Tuning a nanobody against a mercuric ion binding protein

The target is a mercuric ion binding protein from Acetobacteraceae, possibly a single domain of it: MKPITRLAAALGLVLATGTMASAAEQMATLEVQNVSCVTCAPIVKRTLTRVPGVSRVAVTEGNGTATATVTFDTAKADVAALVQATTNAGFPSRAVQ

The binder is a 122-residue nanobody, which starts as: QVQLVESGGGLVQAGGSLRLSCAASGSISGAWAVGWYRQAPGKQRELVAVILNRGRILYADSVEGRSTISSDNAKNTVYLQLSSLKPEDTAVYYCNAAYKPYGNGRGSPDYWGQGTQVTVSS

Predicted complex (target, then binder):
Amino acid sequence: MKPITRLAAALGLVLATGTMASAAEQMATLEVQNVSCVTCAPIVKRTLTRVPGVSRVAVTEGNGTATATVTFDTAKADVAALVQATTNAGFPSRAVQ
Amino acid sequence: QVQLVESGGGLVQAGGSLRLSCAASGSISGAWAVGWYRQAPGKQRELVAVILNRGRILYADSVEGRSTISSDNAKNTVYLQLSSLKPEDTAVYYCNAAYKPYGNGRGSPDYWGQGTQVTVSS
Repeated sequence: MKPITRLAAALGLVLATGTMASAAEQMATLEVQNVSCVTCAPIVKRTLTRVPGVSRVAVTEGNGTATATVTFDTAKADVAALVQATTNAGFPSRAVQ
Repeated sequence: QVQLVESGGGLVQAGGSLRLSCAASGSISGAWAVGWYRQAPGKQRELVAVILNRGRILYADSVEGRSTISSDNAKNTVYLQLSSLKPEDTAVYYCNAAYKPYGNGRGSPDYWGQGTQVTVSS
């Protein structure tokens, strides 16, 4: 006496792709000096793109200068590293925002 | 007043190697930057490798680890060694020397060669 009915609940598999990069991305704007040649802007862009943690670089030339807008992961880079990278490549820079 | 002449291009099988040379008609030791750029059909000219005035070298991602840029200032010549060539390396390769003029302003003289064709067959 006493039938016990059992319900089997199948739990769905939840796939968690835990490769989320930190959401601590920041954008910095650098004023870059010595950008006075036709090939200077590509070199500045490549120099910044190689910094670990940088995900986006946009370079806009001015009269002998350039403005570089850099998006980066604050866990891997900071503004000082960006300034050092361009400075070491011959393009002194400073953050302007 | 600097002429640049590239050589060493040609047809090569995938996985092969080439050494490109850029002979300059004048001193390149005073150049602010010397390097190699390439342009594939229908694409924009892109940086391949450059030597900067303090000896720092930059490579494009696409060739890093399989290219070596060097210079011989006594011969006024810049070299690009490419290895493990891929069909996507097919392009005209141009040498560039950039000189920074005294003072500020755009228009420092850049000198370009006429290019050398590299064709990588699969």

The site on the target combines a helical face, carrying Thr39, Ile43, Arg46, Thr47, Arg50 and Ala89, with loops that hold Asn34, Ser36, Cys37, Val38, Gly90 and Phe91. The nanobody meets it with its three binding loops (CDR1, CDR2 and CDR3) and part of its framework. Residues are numbered sequentially along each chain, not by an antibody scheme.

Nothing here is measured: every structure and every effect is a prediction. Each round makes one mutation in the nanobody and compares the variant with the running best, initially the starting design.

Round 1 changes leucine 58 to glutamine in CDR2, where the leucine rests against the target's Arg50. What is the predicted effect on binding?

Result: Negative. The variant cannot be placed on the target with confidence. An arginine has a hydrocarbon stem beneath its charged tip, and a polar glutamine may cover that stem less well than leucine.

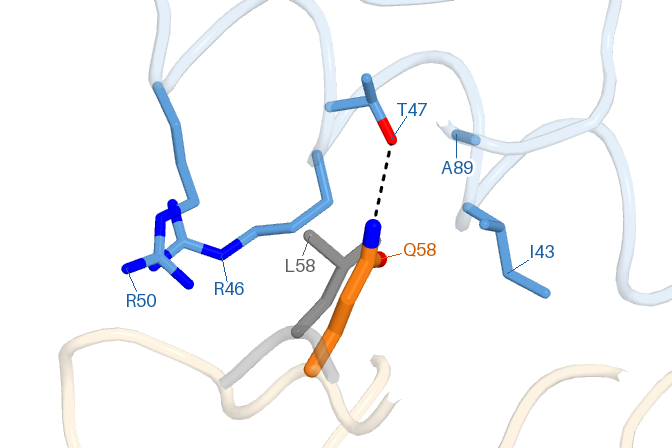
Leucine 58 to glutamine, with the old side chain in gray, the new one in orange, and the target's Ile43, Arg46, Thr47, Arg50 and Ala89 in blue. Dashes in these pictures mark polar contacts in a single prediction; the text goes by what most predictions agree on, which may be fewer bonds.

Round 2 moves to CDR3, where Ser108 hydrogen bonds to the backbone of the target's Ser36. If we change serine 108 to leucine, do we lose predicted affinity?

Result: No, it stays about the same. Leu108 makes no lasting contact with the target, which suggests that the serine's bonds contribute little here. The running best keeps its serine.

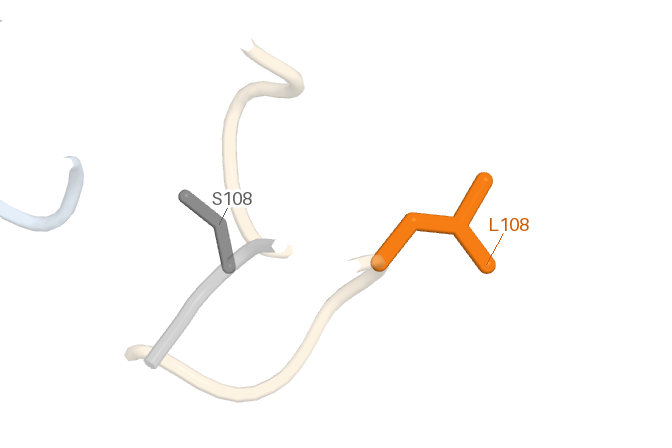
Serine 108 to leucine, with the old binder laid onto the new pose and no target residue near enough to draw.

Round 3 changes asparagine 96 to isoleucine at the base of CDR3, where the asparagine just grazes the target's Thr39. Is modelled binding preserved?

Result: No, it's reduced. The pose becomes uncertain, so contacts offer no explanation. A branched, nonpolar side chain may fit poorly beside the threonine's hydroxyl.

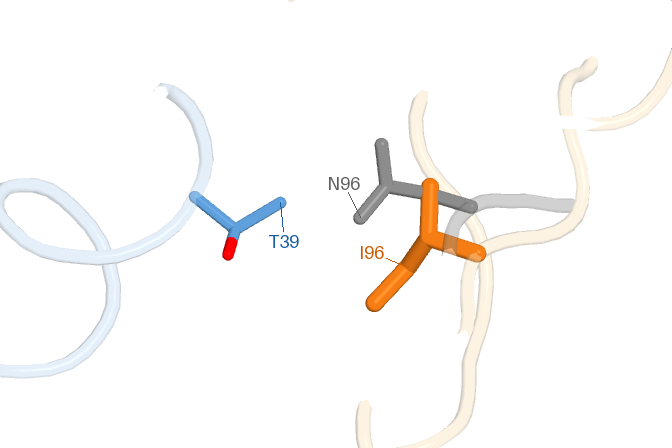
Asparagine 96 to isoleucine, beside the target's Thr39.

Round 4 changes tryptophan 32 to phenylalanine in CDR1, where the tryptophan lies against the target's Phe91. What does this do to predicted binding?

Result: The effect is positive. Phe32 keeps the contact with Phe91 and also reaches the target's Gly90. Glycine leaves its backbone exposed, and the smaller ring probably settles more closely against this loop. The variant becomes the running best.

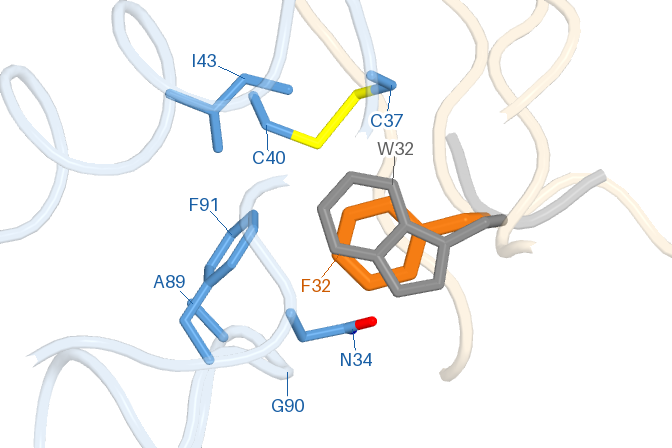
Tryptophan 32 to phenylalanine, with target residues including Ala89, Gly90 and Phe91.

Round 5 changes leucine 58 to asparagine, replacing the side chain that leans on the target's Arg50. Does that cost predicted affinity?

Result: Yes, it falls sharply. No reliable pose emerges. Asparagine has roughly leucine's shape but a polar end, so shape alone seems insufficient here.

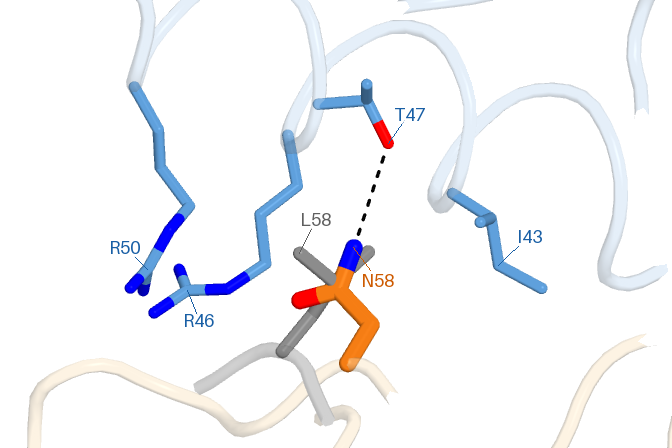
Leucine 58 to asparagine, near the target's Ile43, Arg46, Thr47 and Arg50.

Round 6 changes aspartate 110 to isoleucine in CDR3. The aspartate sits against the target's Val38 and hydrogen bonds to its backbone. Does binding hold up in the model?

Result: No, it's greatly reduced. The complex is no longer modelled with confidence. Isoleucine might seem a good neighbor for valine, but its side chain cannot accept a hydrogen bond, which may be what matters.

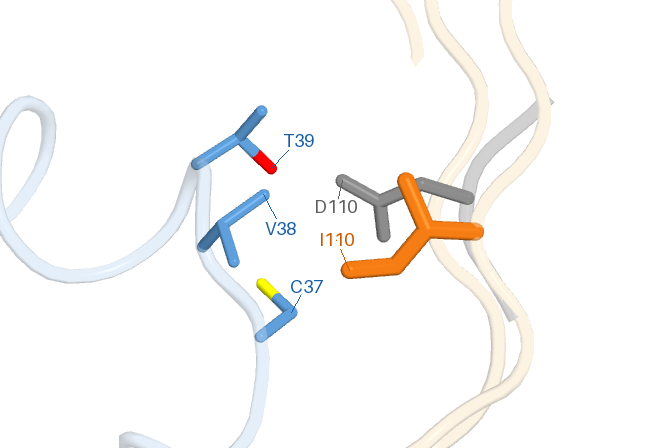
Aspartate 110 to isoleucine, with the target's Cys37, Val38 and Thr39.

Round 7 changes serine 108 to asparagine. In the current running best, this serine only brushes the target's Ser36. What is the expected effect on binding?

Result: Neutral. Like the leucine before it, Asn108 finds no consistent partner on the target. A polar side chain and a nonpolar one have now made little difference here, and the running best stands.

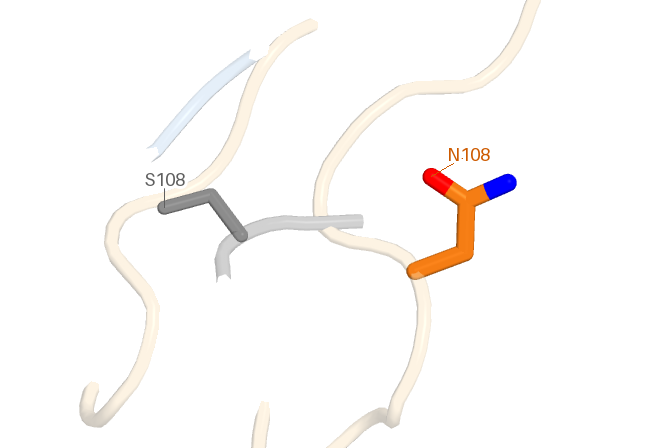
Serine 108 to asparagine, with the old binder overlaid on the new pose and no target residue within drawing range.

Round 8 changes leucine 52 to phenylalanine in CDR2, where the leucine nestles against the target's Ile43 and Ala89. Do we lose affinity in the prediction?

Result: Yes, a great deal. The variant's position on the target is unresolved. Both side chains are hydrophobic, so the likely problem is fit: a rigid ring may be too bulky for this space.

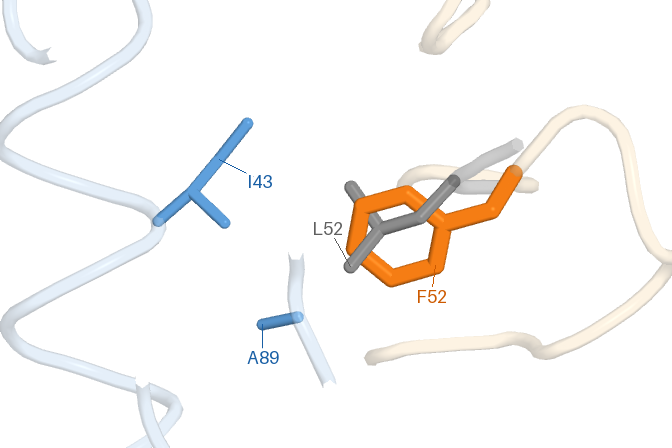
Leucine 52 to phenylalanine, next to the target's Ile43 and Ala89.

Round 9 changes leucine 58 to aspartate, putting a negative charge where leucine contacts the target's Arg50. Is predicted binding preserved?

Result: No, it's much weaker. A salt bridge looks plausible on paper, but no trustworthy pose appears. The nanobody's Glu64 already pairs with the target's Arg46 and Arg50 in the starting design, and another acid may not repay the loss of nonpolar contact.

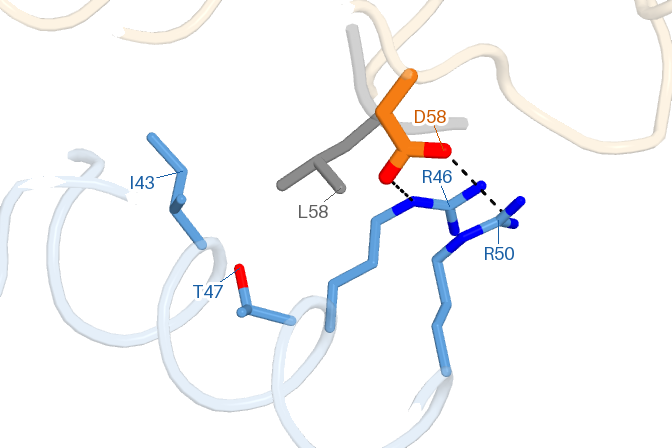
Leucine 58 to aspartate, with the target's Ile43, Arg46, Thr47 and Arg50.

Round 10 changes asparagine 96 to glutamine, lengthening the side chain that skims the target's Thr39. How is computed binding affected?

Result: Negatively. Again the placement is uncertain. Glutamine keeps the amide, so polarity is not enough; both it and isoleucine may simply fit less well than the compact asparagine.

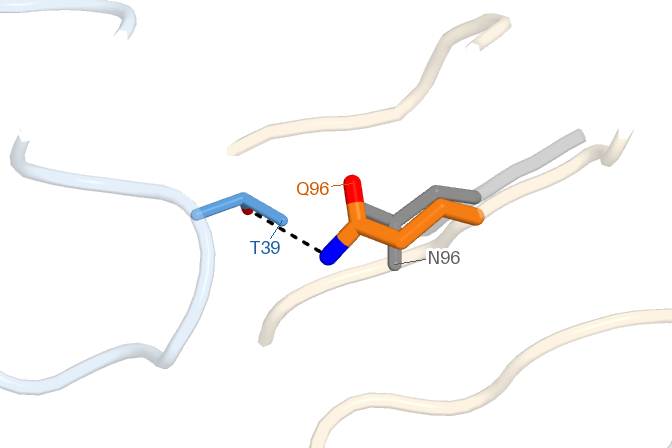
Asparagine 96 to glutamine, alongside the target's Thr39.

Round 11 changes aspartate 110 to leucine, at the residue that hydrogen bonds to the backbone of the target's Val38. Do we give up predicted affinity?

Result: Yes, it falls, though less than with isoleucine. The model settles on no dependable pose. This second nonpolar replacement supports the idea that the carboxylate is useful.

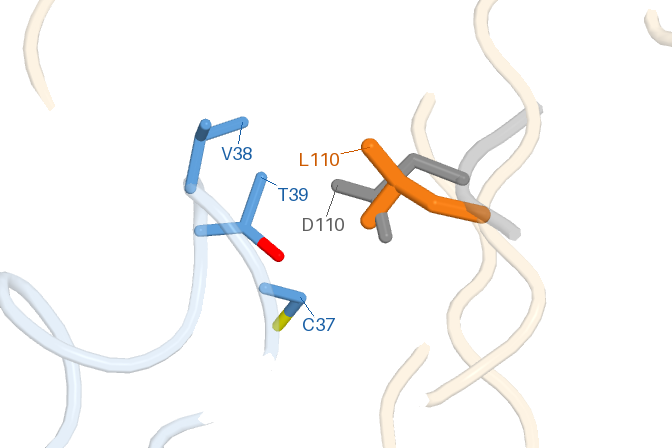
Aspartate 110 to leucine, near the target's Cys37, Val38 and Thr39.

Round 12 changes glycine 107 to serine in CDR3, where the glycine lies just within reach of the target's Ser36. Is binding expected to be preserved?

Result: Yes, essentially preserved. Ser107 touches Ser36 just as lightly, while the nanobody's Lys100 slips away from the target's Asn34. The loop apparently tolerates a side chain here, but the running best does not change.

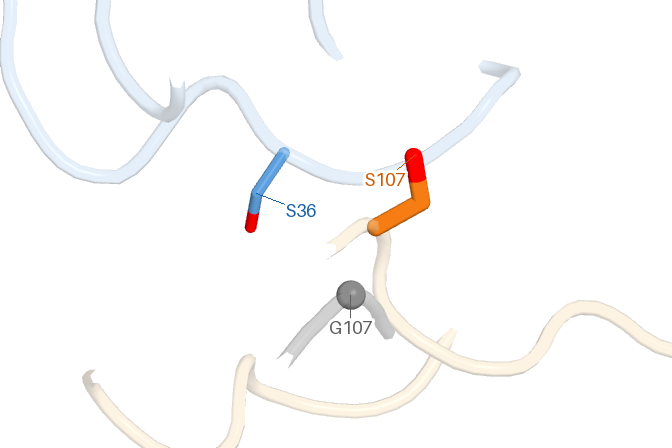
Glycine 107 to serine, beside the target's Ser36.

Round 13 changes aspartate 110 to lysine, reversing the charge that faces the backbone of the target's Val38. What is the modelled effect on binding?

Result: Negative. The pose is again in doubt. Lysine's side chain donates hydrogen bonds but cannot accept one from a backbone NH, a limitation it shares with isoleucine and leucine that could explain all three losses.

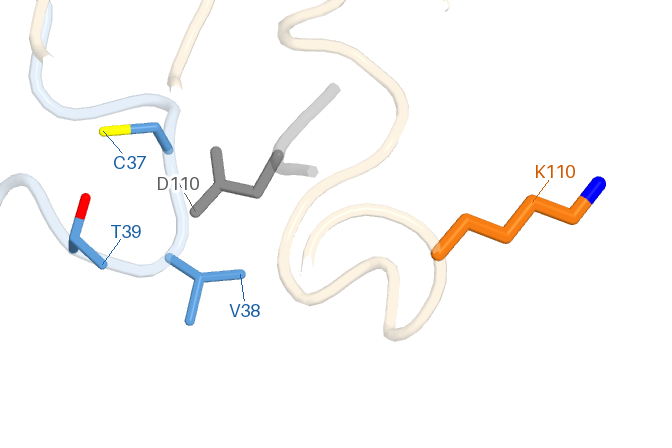
Aspartate 110 to lysine, with the variant laid onto the earlier design's pose near the target's Cys37, Val38 and Thr39.

Round 14 changes glycine 107 to arginine, where the glycine has only a faint contact with the target's Ser36. Do we lose predicted affinity?

Result: No, we gain it. Arg107 lightly touches the target's Ser36, Cys37, Val38 and Glu61, and the nanobody's Leu58 picks up the target's Thr47. Meanwhile, the nanobody's Lys100, Pro101 and Asp110 ease off the target's Asn34, Ser36 and Val38, respectively. Attraction to Glu61 might help, but no salt bridge appears, and the contacts do not clearly explain the gain. Arg107 joins Phe32 in the running best.

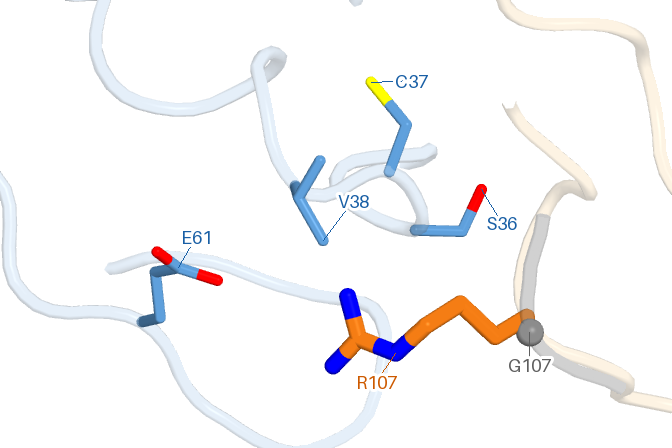
Glycine 107 to arginine, with the target's Ser36, Cys37, Val38 and Glu61.

Round 15 changes phenylalanine 32 to leucine, replacing the ring that covers the target's Gly90 and Phe91. Is binding preserved in the prediction?

Result: No, it's reduced. Leu32 retains Phe91 but loses Gly90. Elsewhere, the nanobody's Asn96 and Arg107 engage the target's Thr39 and Ser36 more closely, while its Ser108 leaves the target's Cys37. Of the three residues tried at position 32, only phenylalanine reaches Gly90, probably because it is both flat and suitably sized.

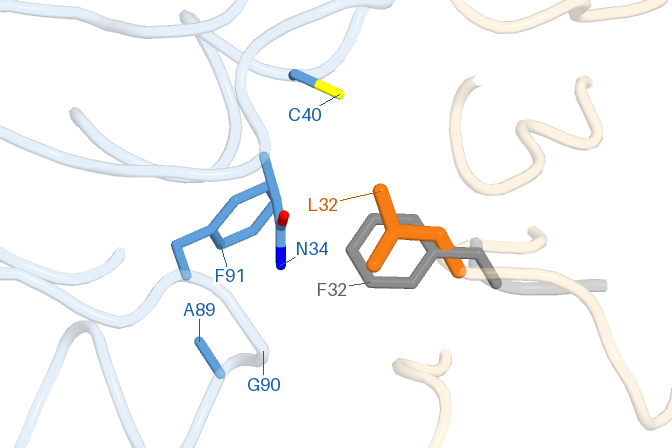
Phenylalanine 32 to leucine, with target residues including Ala89, Gly90 and Phe91.

Round 16 changes leucine 58 to threonine. The leucine now spans the target's Thr47 and Arg50. What is the predicted effect on binding?

Result: Strongly negative. The variant finds no convincing position on the target. Threonine is shorter and partly polar, so it probably cannot supply the same nonpolar surface.

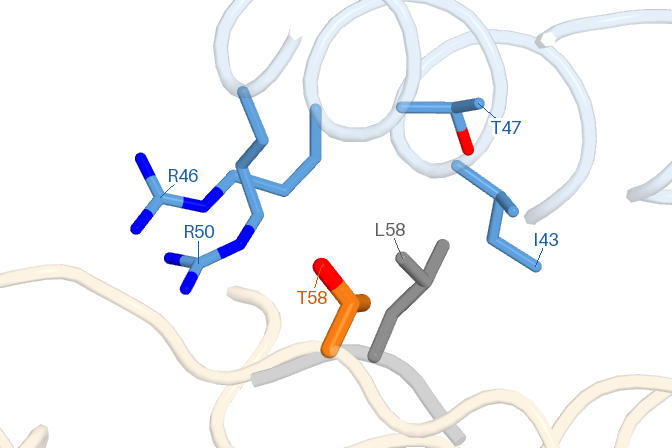
Leucine 58 to threonine, facing the target's Ile43, Arg46, Thr47 and Arg50.

Round 17 changes leucine 58 to isoleucine, placing an isomer at the contact with the target's Thr47 and Arg50. Is any computed affinity lost?

Result: Yes, it drops steeply. Ile58 lies against the target's Arg46 instead. CDR3 contacts shift too: the nanobody's Asn96, Pro101 and Asp110 gain interactions, while Ser108 loses some with the target's Ser36 and Cys37. Isoleucine branches closer to the backbone than leucine, so this position seems to need leucine's shape as well as its hydrophobicity.

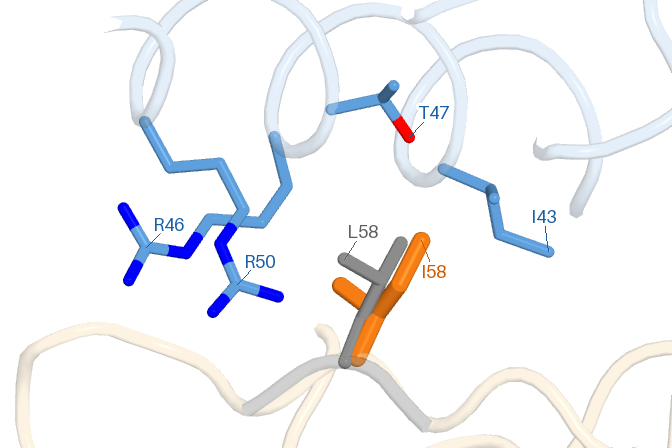
Leucine 58 to isoleucine, among the target's Ile43, Arg46, Thr47 and Arg50.

Round 18 changes serine 108 to phenylalanine. In the current running best, the serine hydrogen bonds with the target's Ser36 and rests against Ser36 and Cys37. Is modelled binding preserved?

Result: Preserved and greatly improved. Phe108 keeps the backbone-to-backbone bond with Ser36 and spreads across the target's Asn34, Ser36 and Cys37. A broad ring may cover this loop in a way that leucine and asparagine do not, although those were tried before Arg107 arrived. Phe108 enters the running best.

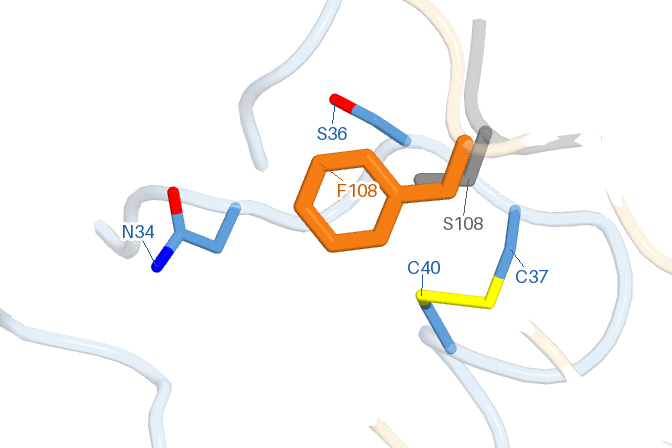
Serine 108 to phenylalanine, with the target's Asn34, Ser36, Cys37 and Cys40.

Round 19 changes lysine 100 to alanine in CDR3, where the lysine now makes only glancing contact with the target's Asn34. What happens to predicted binding?

Result: The effect is strongly negative. Ala100 has no persistent target contact. The nanobody's Phe108 loses its packing against the target's Asn34 and Ser36, and its Trp112 leaves the target's Val38. New interactions, from the nanobody's Asp61 to the target's Arg46 and from Asp110 to Val38, do not compensate. The lysine may work indirectly, by holding the loop and Phe108 in place.

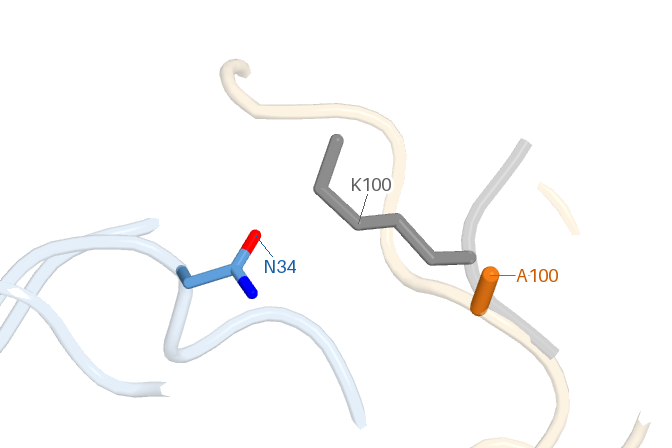
Lysine 100 to alanine, near the target's Asn34.

The best design overall carries tryptophan 32 to phenylalanine, glycine 107 to arginine and serine 108 to phenylalanine. It is predicted to bind far better than the starting design, and its interface is modelled with confidence.

Its sequence is: QVQLVESGGGLVQAGGSLRLSCAASGSISGAFAVGWYRQAPGKQRELVAVILNRGRILYADSVEGRSTISSDNAKNTVYLQLSSLKPEDTAVYYCNAAYKPYGNGRRFPDYWGQGTQVTVSS

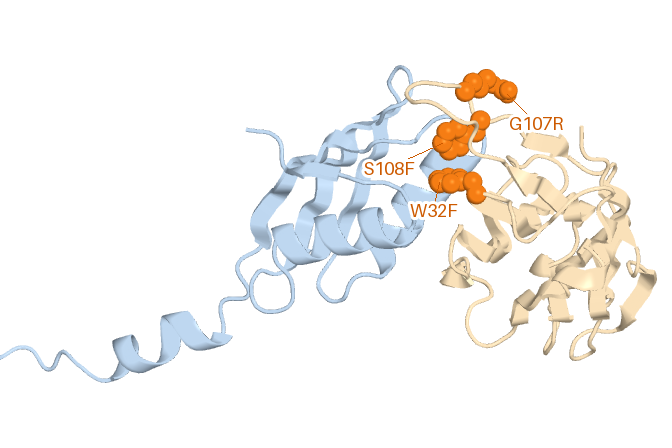
The final complex, with the target in pale blue, the nanobody in pale orange and the side chains that differ from the start as orange spheres.

So what does this target want? On its loops, the predictions favor phenylalanine: at nanobody position 32 against the target's Gly90 and Phe91, and at position 108 across Asn34, Ser36 and Cys37. On its helical face, they favor leucine: at position 52 against Ile43 and Ala89, and at position 58 against Thr47 and Arg50. Untested but also part of the modelled interface are the nanobody's Glu64, paired with the target's Arg46 and Arg50, and its Tyr37, Leu47, Val50, Arg56, Tyr59, Ala98 and Trp112.

In CDR3, the predictions favor a compact asparagine at 96, a long lysine at 100, arginine at 107 and aspartate at 110, though the aspartate is tested only in an earlier design and is not among the final contacts. They argue against a ring at 52, polar or differently branched side chains at 58, nonpolar or positive ones at 110, and trimming Lys100 just because it hardly meets the target.